Designing a minibinder against TsaE

The target is the tRNA threonylcarbamoyladenosine biosynthesis protein TsaE from Aminobacterium, possibly a single domain of it. The site spans several strands, neighbouring loops and a short stretch of helix, and faces a helical minibinder of 83 residues.

Target sequence: MEITTASPEETKQVGIYMSDHVYPGLSILLYGDLGAGKTMLVRGLGEGLGARGVRSPSFTLINEYNGRLPLAHVDLYRLEKGEEYDLGLSEYLDDGFVMVIEWPDRLNVLPPEDTWILFFDRVSENVRRISFEAKGEKACQKLHALYKELEESKS

Starting binder: QNDLNFEITNPEAMAALIRLLFKVQDEDPEFYFENSGPFFYMFSEIMQSDLSDEERSKKYKELYESLKEYYEKYKEEKKKKKQ

Predicted structure:
């Protein structure tokens, strides 16, 4: 599945639509270079969940939010490529978090559970292309429902 | 990877590699744990490279084929050790 957005605001809106289809224990992997729209999509997801920041007592790479669902925003940009890290991410999934991970290539252990995988491509200054994949039956069902909603929102 | 499909975009090449990594992890977690690090290093290098989308796509395909070949060789060596 693939969509195109014409502005940062449209990319944020995709995140808002995503918030209606996420569920406890879902991981969302965001692949793409700097400026590809990942952070704007995460802002939309958080807004759609009504997310409010919670002070994290642990690693500064993980930001926790409370909302309709607990949200963990993980940004691994600063980690060294190819190094092994124990970040305790499986515990977030076990605790029912929705986990969104930027720069997931910095991890060498992929989520063992249901996953959405998003690939961002910068087509032009304001145009982004976002491709979607899913692992797991429920993740696939929810992703198809999201795509149907995105198509229905076109005017 | 098959370049004969009309147009293979950079996201499609990345998706193929990621699907294979998930498959390898599911099928043989021990092999994955011991051997995936270099492939993720190369993946990160390609993703952050200054290469064109076409060249990055080609490198993702090469990495995909390398992982596939290495995993198949590992499975064959494992079978031989059982004899």

All structures and binding effects here are predicted by computation, not measured. Each candidate edits the best binder so far, called the reference, and is compared with it.

1. What does Phe22→Leu do in the binder's first helix, where the ring touches target Leu110, Pro111, Ile117 and Lys135? It brings a predicted loss. No reliable placement emerges, and leucine may be too small to cover this largely nonpolar patch.

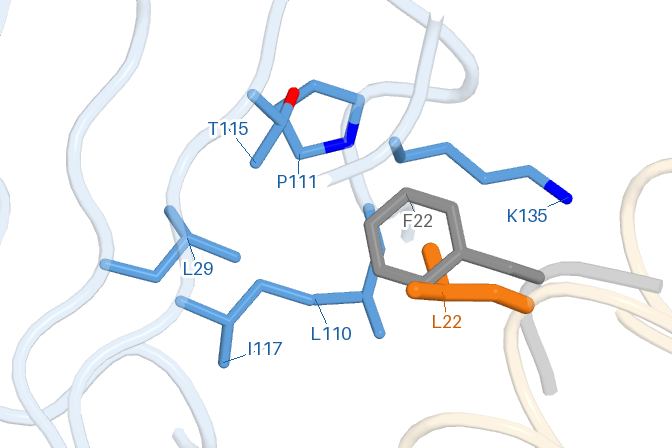
Phe22→Leu near target Leu110, Ile117 and Lys135, with the old side chain gray, the new orange and the target's residues blue. Throughout, dashed lines are the polar contacts of just the one model drawn; the text counts only contacts that most of the models share.

2. Gln25, also in the first helix, touches target Leu110 and hydrogen-bonds to its backbone, so how does Gln25→Asn fare? The result is a predicted loss, with uncertain docking. The shorter amide may not reach that backbone.

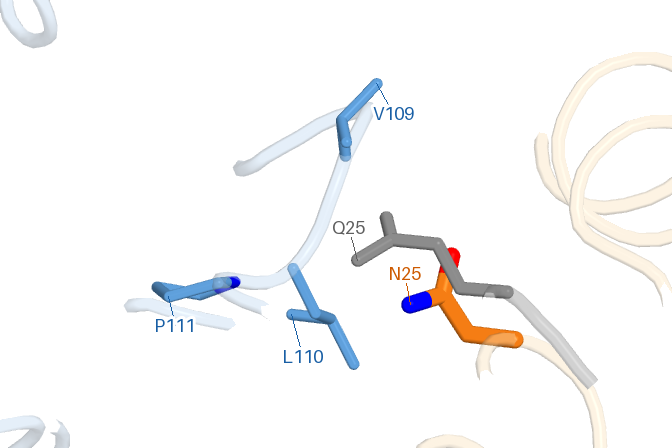
Gln25→Asn beside target Val109, Leu110 and Pro111.

3. What follows from Gln25→Tyr/Phe43→Met, replacing the Leu110 contact and a second-helix ring that meets target Tyr31 and Asp105? A large predicted loss follows. The binding geometry is unresolved, and either edit could be responsible.

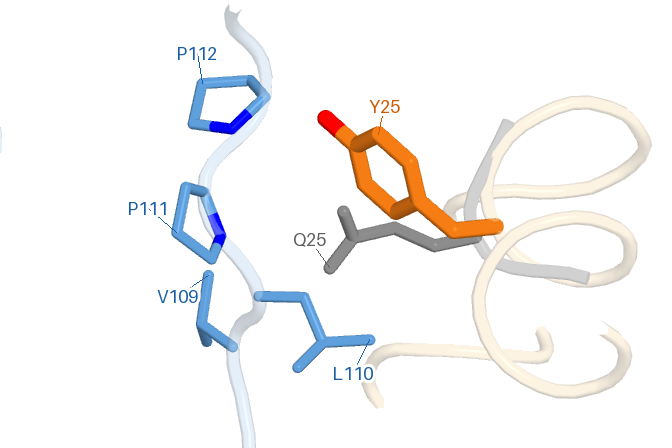
Gln25→Tyr laid onto the earlier design's pose, near target Leu110 and Pro111.

4. How does Ser44→Glu fare in the second helix, where serine touches target Lys81 and hydrogen-bonds to Asp105? It gives a predicted loss and no dependable arrangement. Glutamate probably crowds the spot and repels Asp105.

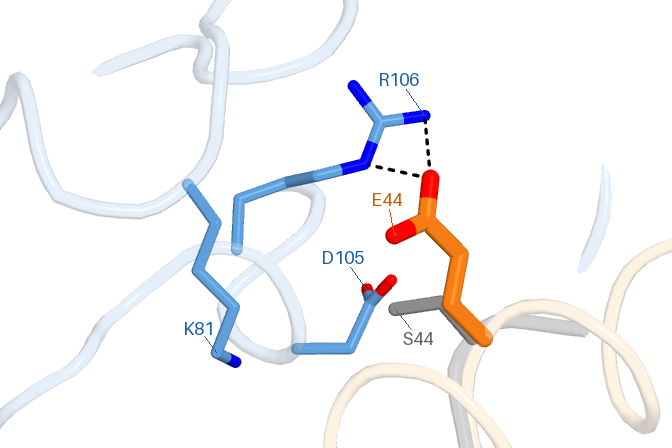
Ser44→Glu with target Lys81, Asp105 and Arg106.

5. In the first helix, Arg19 forms a salt bridge with target Glu133; what does Arg19→Pro do? The prediction is a loss, with the placement in doubt. Proline lacks the backbone NH that a helix uses and may distort it.

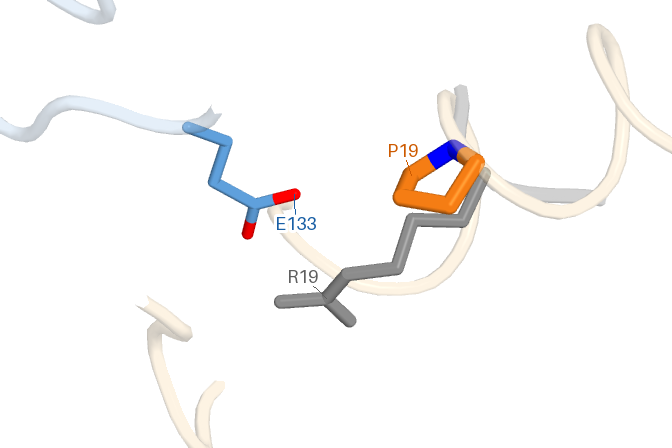
Arg19→Pro opposite target Glu133.

6. What about Arg19→Glu, which reverses the charge facing target Glu133? This is also a predicted loss. The docking is unsettled, plausibly because the two acids repel.

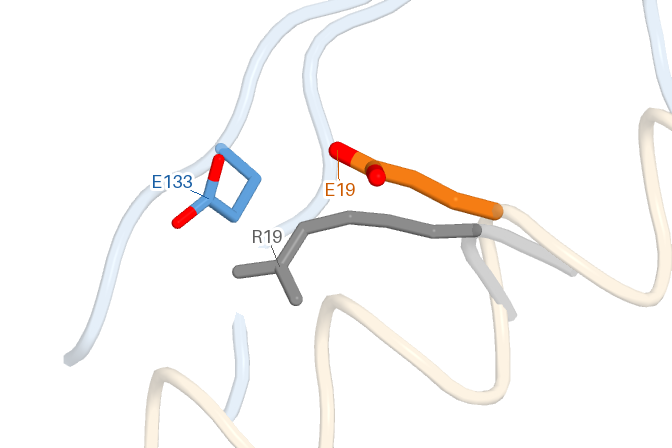
Arg19→Glu opposite target Glu133.

7. What comes of Asp26→Tyr, where the first-helix aspartate pairs with target Lys135? A predicted loss results, without a trustworthy model of the complex. A neutral ring cannot form that salt bridge, which may explain it.

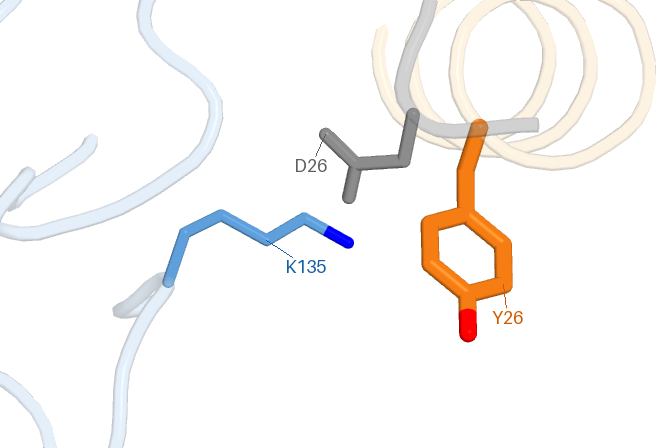
Asp26→Tyr beside target Lys135.

8. How does Arg19→Met fare in place of the salt bridge to target Glu133? It yields a large predicted gain and becomes the reference. Methionine rests against Glu133. Elsewhere, binder Met47 reaches target Asp33 and binder Glu12 nears the like-charged target Glu2, while binder Phe40 and Gln48 lose contacts with target Asn108 and Arg106, respectively. A flexible, nonpolar, helix-friendly chain seems to suit this strand surface better than either charge or proline.

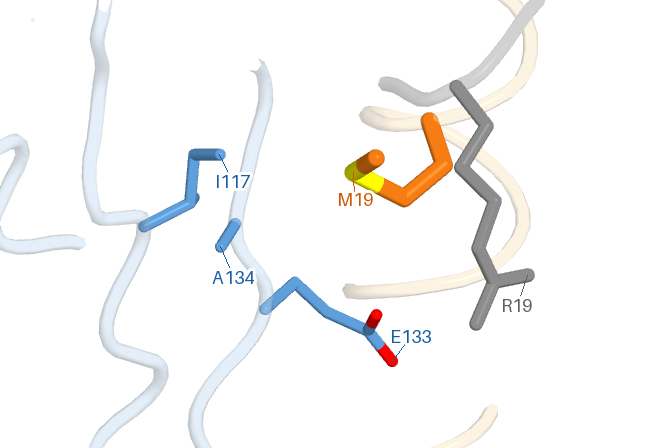
Arg19→Met near target Ile117, Glu133 and Ala134.

9. What happens with Gln25→Trp, at the hydrogen bond to target Leu110's backbone? The predicted loss is large, and no clear docking emerges. The bulky ring probably cannot reproduce glutamine's fit against the loop.

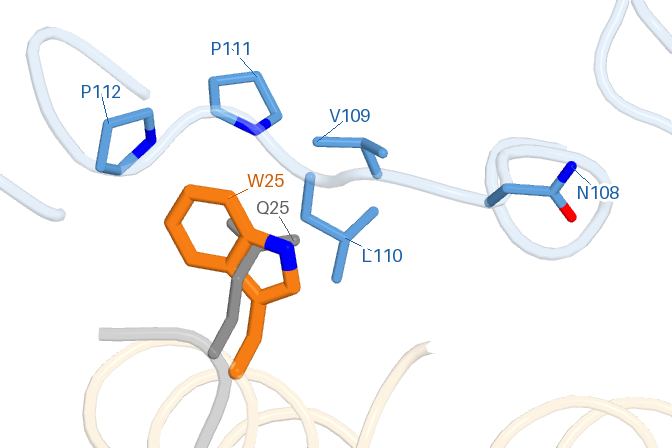
Gln25→Trp beside the target loop from Asn108 to Pro112.

10. Ile18 in the first helix lies against target Tyr31 and Phe119; what does Ile18→Leu change? It produces a predicted loss. Leucine keeps both partners, and binder Ala15 and Phe22 add contacts, but binder Asn10 and Pro11 leave target Asp121. The different branching may shift the helix.

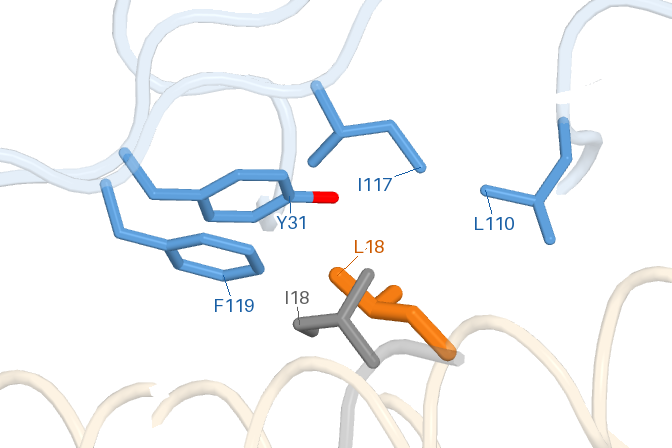
Ile18→Leu near target Tyr31, Ile117 and Phe119.

11. What does Leu17→Val do at a first-helix position with no steady target contact? It gives a predicted gain and joins Met19 in the reference. Valine makes no steady contact either, though binder Met19 now touches target Lys135. The effect is presumably indirect, and the contacts do not settle its cause.

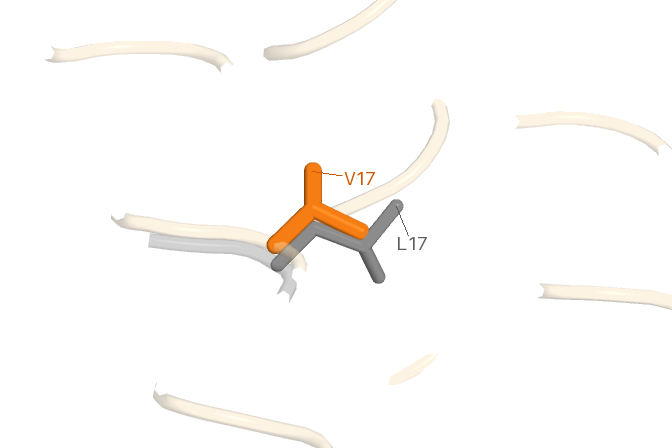
Leu17→Val, with no target residue close enough to be drawn.

12. How does Ile18→Trp/Glu45→Met fare, when isoleucine meets target Tyr31 and Phe119 and the second-helix glutamate pairs with target Lys81? The pair incurs a large predicted loss, with placement unreliable. Crowding by tryptophan, the missing salt bridge or both could be the cause.

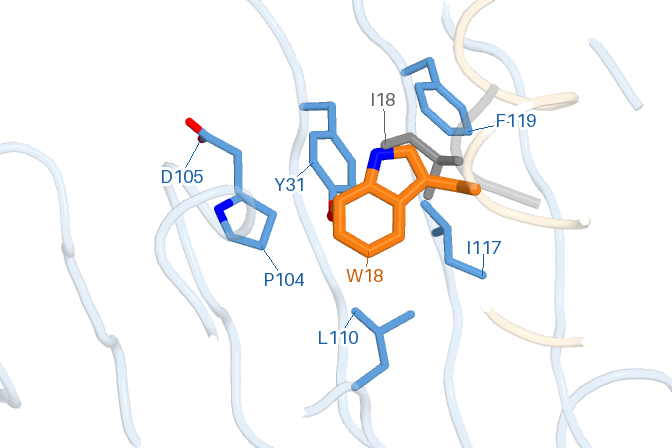
Ile18→Trp near target Tyr31, Leu110 and Phe119.

13. What results from Ala15→Trp/Met47→Lys, where the first-helix alanine touches target Phe119 and the second-helix methionine touches target Gly32, Asp33 and Trp103? Again there is a large predicted loss, and the docking is indeterminate. Tryptophan may not fit and lysine may bury a charge, but their effects cannot be separated.

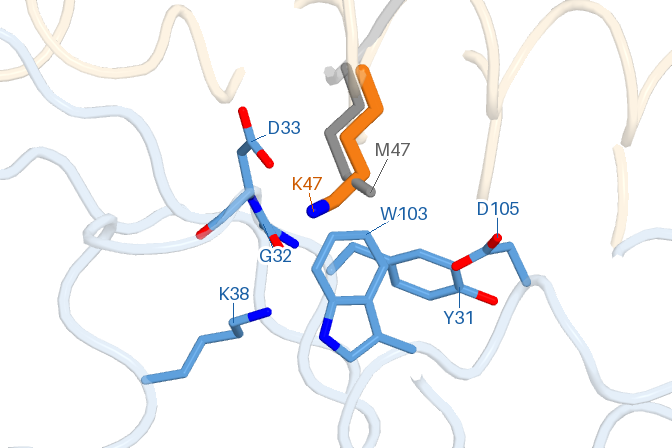
Met47→Lys laid onto the earlier design's pose, near target Gly32, Asp33 and Trp103.

14. Asn10, at the start of the first helix, hydrogen-bonds to target Asp121, as Gln25 does to Leu110's backbone; what does Asn10→Phe/Gln25→Leu do? It causes a large predicted loss and leaves the geometry uncertain. Neither new side chain can hydrogen-bond, so either or both may contribute.

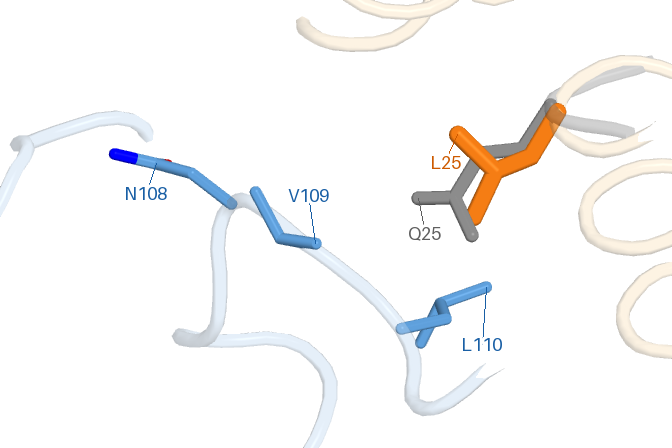
Gln25→Leu laid onto the earlier design's pose, beside target Asn108, Val109 and Leu110.

15. What of Gln25→Met/Phe43→Tyr, whose old side chains contact target Leu110 and Tyr31, respectively? Together they make a large predicted loss. Both partners remain, but the backbone hydrogen bond is gone. Binder Phe33 reaches target Val109, while binder Pro11 and Met14 leave target Ser131 and Phe119, respectively. The missing bond fits the other results at position 25, though tyrosine may share the blame.

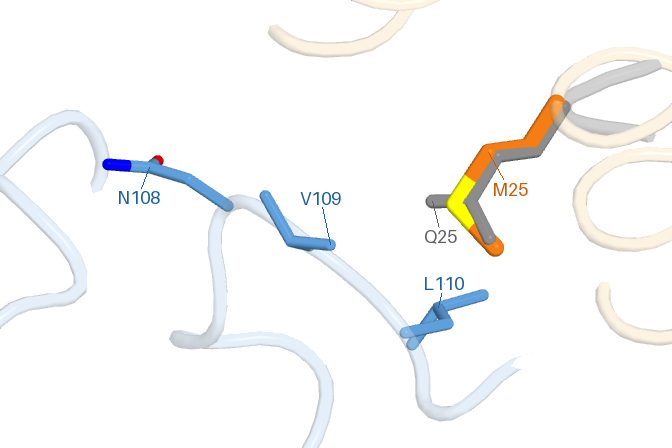
Gln25→Met beside target Asn108, Val109 and Leu110.

16. How does Glu12→Gln/Asp53→Ser fare, with the first-helix glutamate near target Glu2 and the third-helix aspartate near target Asp121? The outcome is a predicted gain, and both edits enter the reference. Gln12 only grazes target Glu2 and Ser131, Ser53 hydrogen-bonds to Asp121, and binder Tyr32 meets target Leu110. Relief of charge repulsion is the likely reason, though neither edit is tested alone.

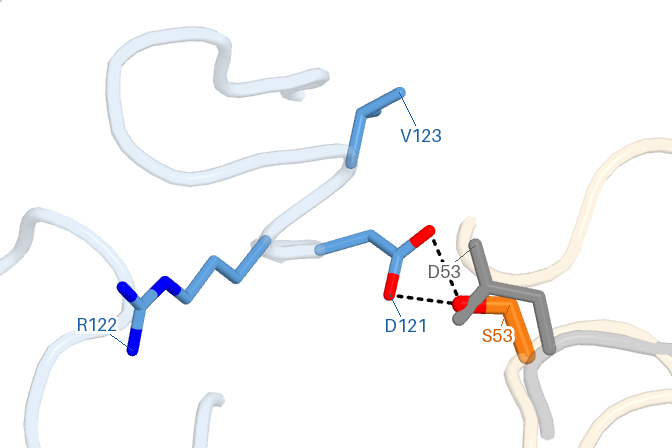
Asp53→Ser near target Asp121, Arg122 and Val123.

17. What does Pro11→His do near the start of the first helix, where proline touches target Phe119, Asp121, Arg129 and Ser131? It registers a predicted loss. Histidine keeps those partners and the second helix adds contacts, but binder Thr9 loses its hydrogen bond to target Glu2 and its contact with Arg129, and binder Asn10 sits less closely against Asp121. Proline's compact, rigid ring may help position these neighbours.

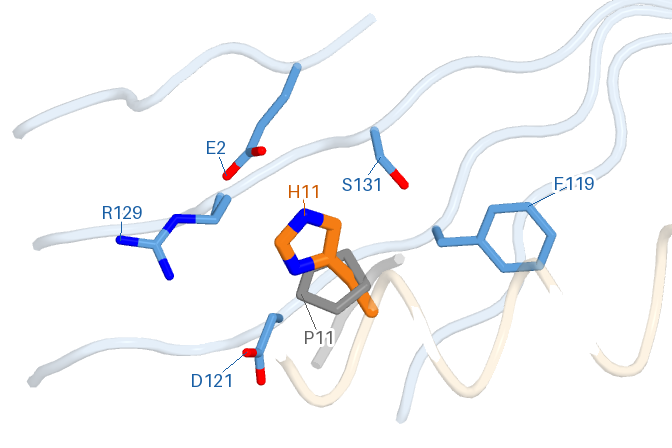
Pro11→His among target Glu2, Phe119, Asp121, Arg129 and Ser131.

The best design is candidate 16, carrying Glu12→Gln/Leu17→Val/Arg19→Met/Asp53→Ser. It shows a large predicted gain over the start, and its interface is modelled with confidence.

Final binder: QNDLNFEITNPQAMAAVIMLLFKVQDEDPEFYFENSGPFFYMFSEIMQSDLSSEERSKKYKELYESLKEYYEKYKEEKKKKKQ

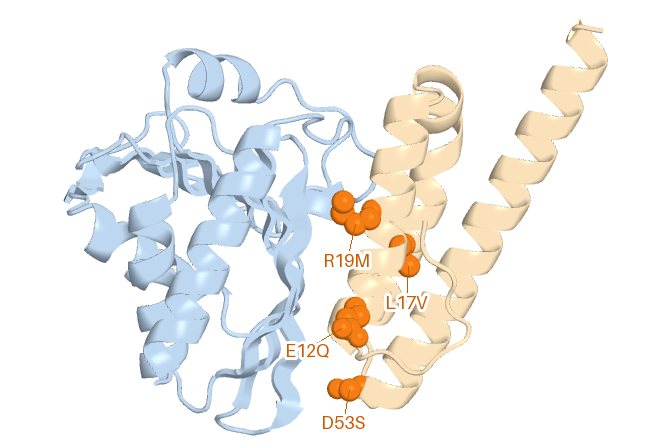
The final complex, with the target pale blue, the binder pale orange and the side chains that differ from the start as orange spheres.

For this target, the predictions favor a largely nonpolar first-helix face. Binder Met14, Ala15 and Ile18 cover target Phe119 and Tyr31, flexible Met19 lies across target Ile117, Glu133 and Lys135, and aromatic Phe22 reaches target Leu110. Valine is preferred to leucine at binder position 17, away from the interface. In the second helix, Phe40, Phe43 and Met47 meet target Leu110, Tyr31 and Trp103, respectively, although their individual importance is untested.

Around this face, the predictions favor well-matched polar groups: binder Gln25 for the backbone of target Leu110, acidic Asp26 for target Lys135 and small Ser44 for target Asp105. The model also pairs binder Glu45 with target Lys81, Thr9 with target Glu2, and Asn10, Ser53 and Arg56 with target Asp121. The predictions argue against acids facing the target's acids, a charge or proline at binder position 19, and replacing Pro11, Ile18, Phe22 or Gln25, even with a similar side chain at the last three.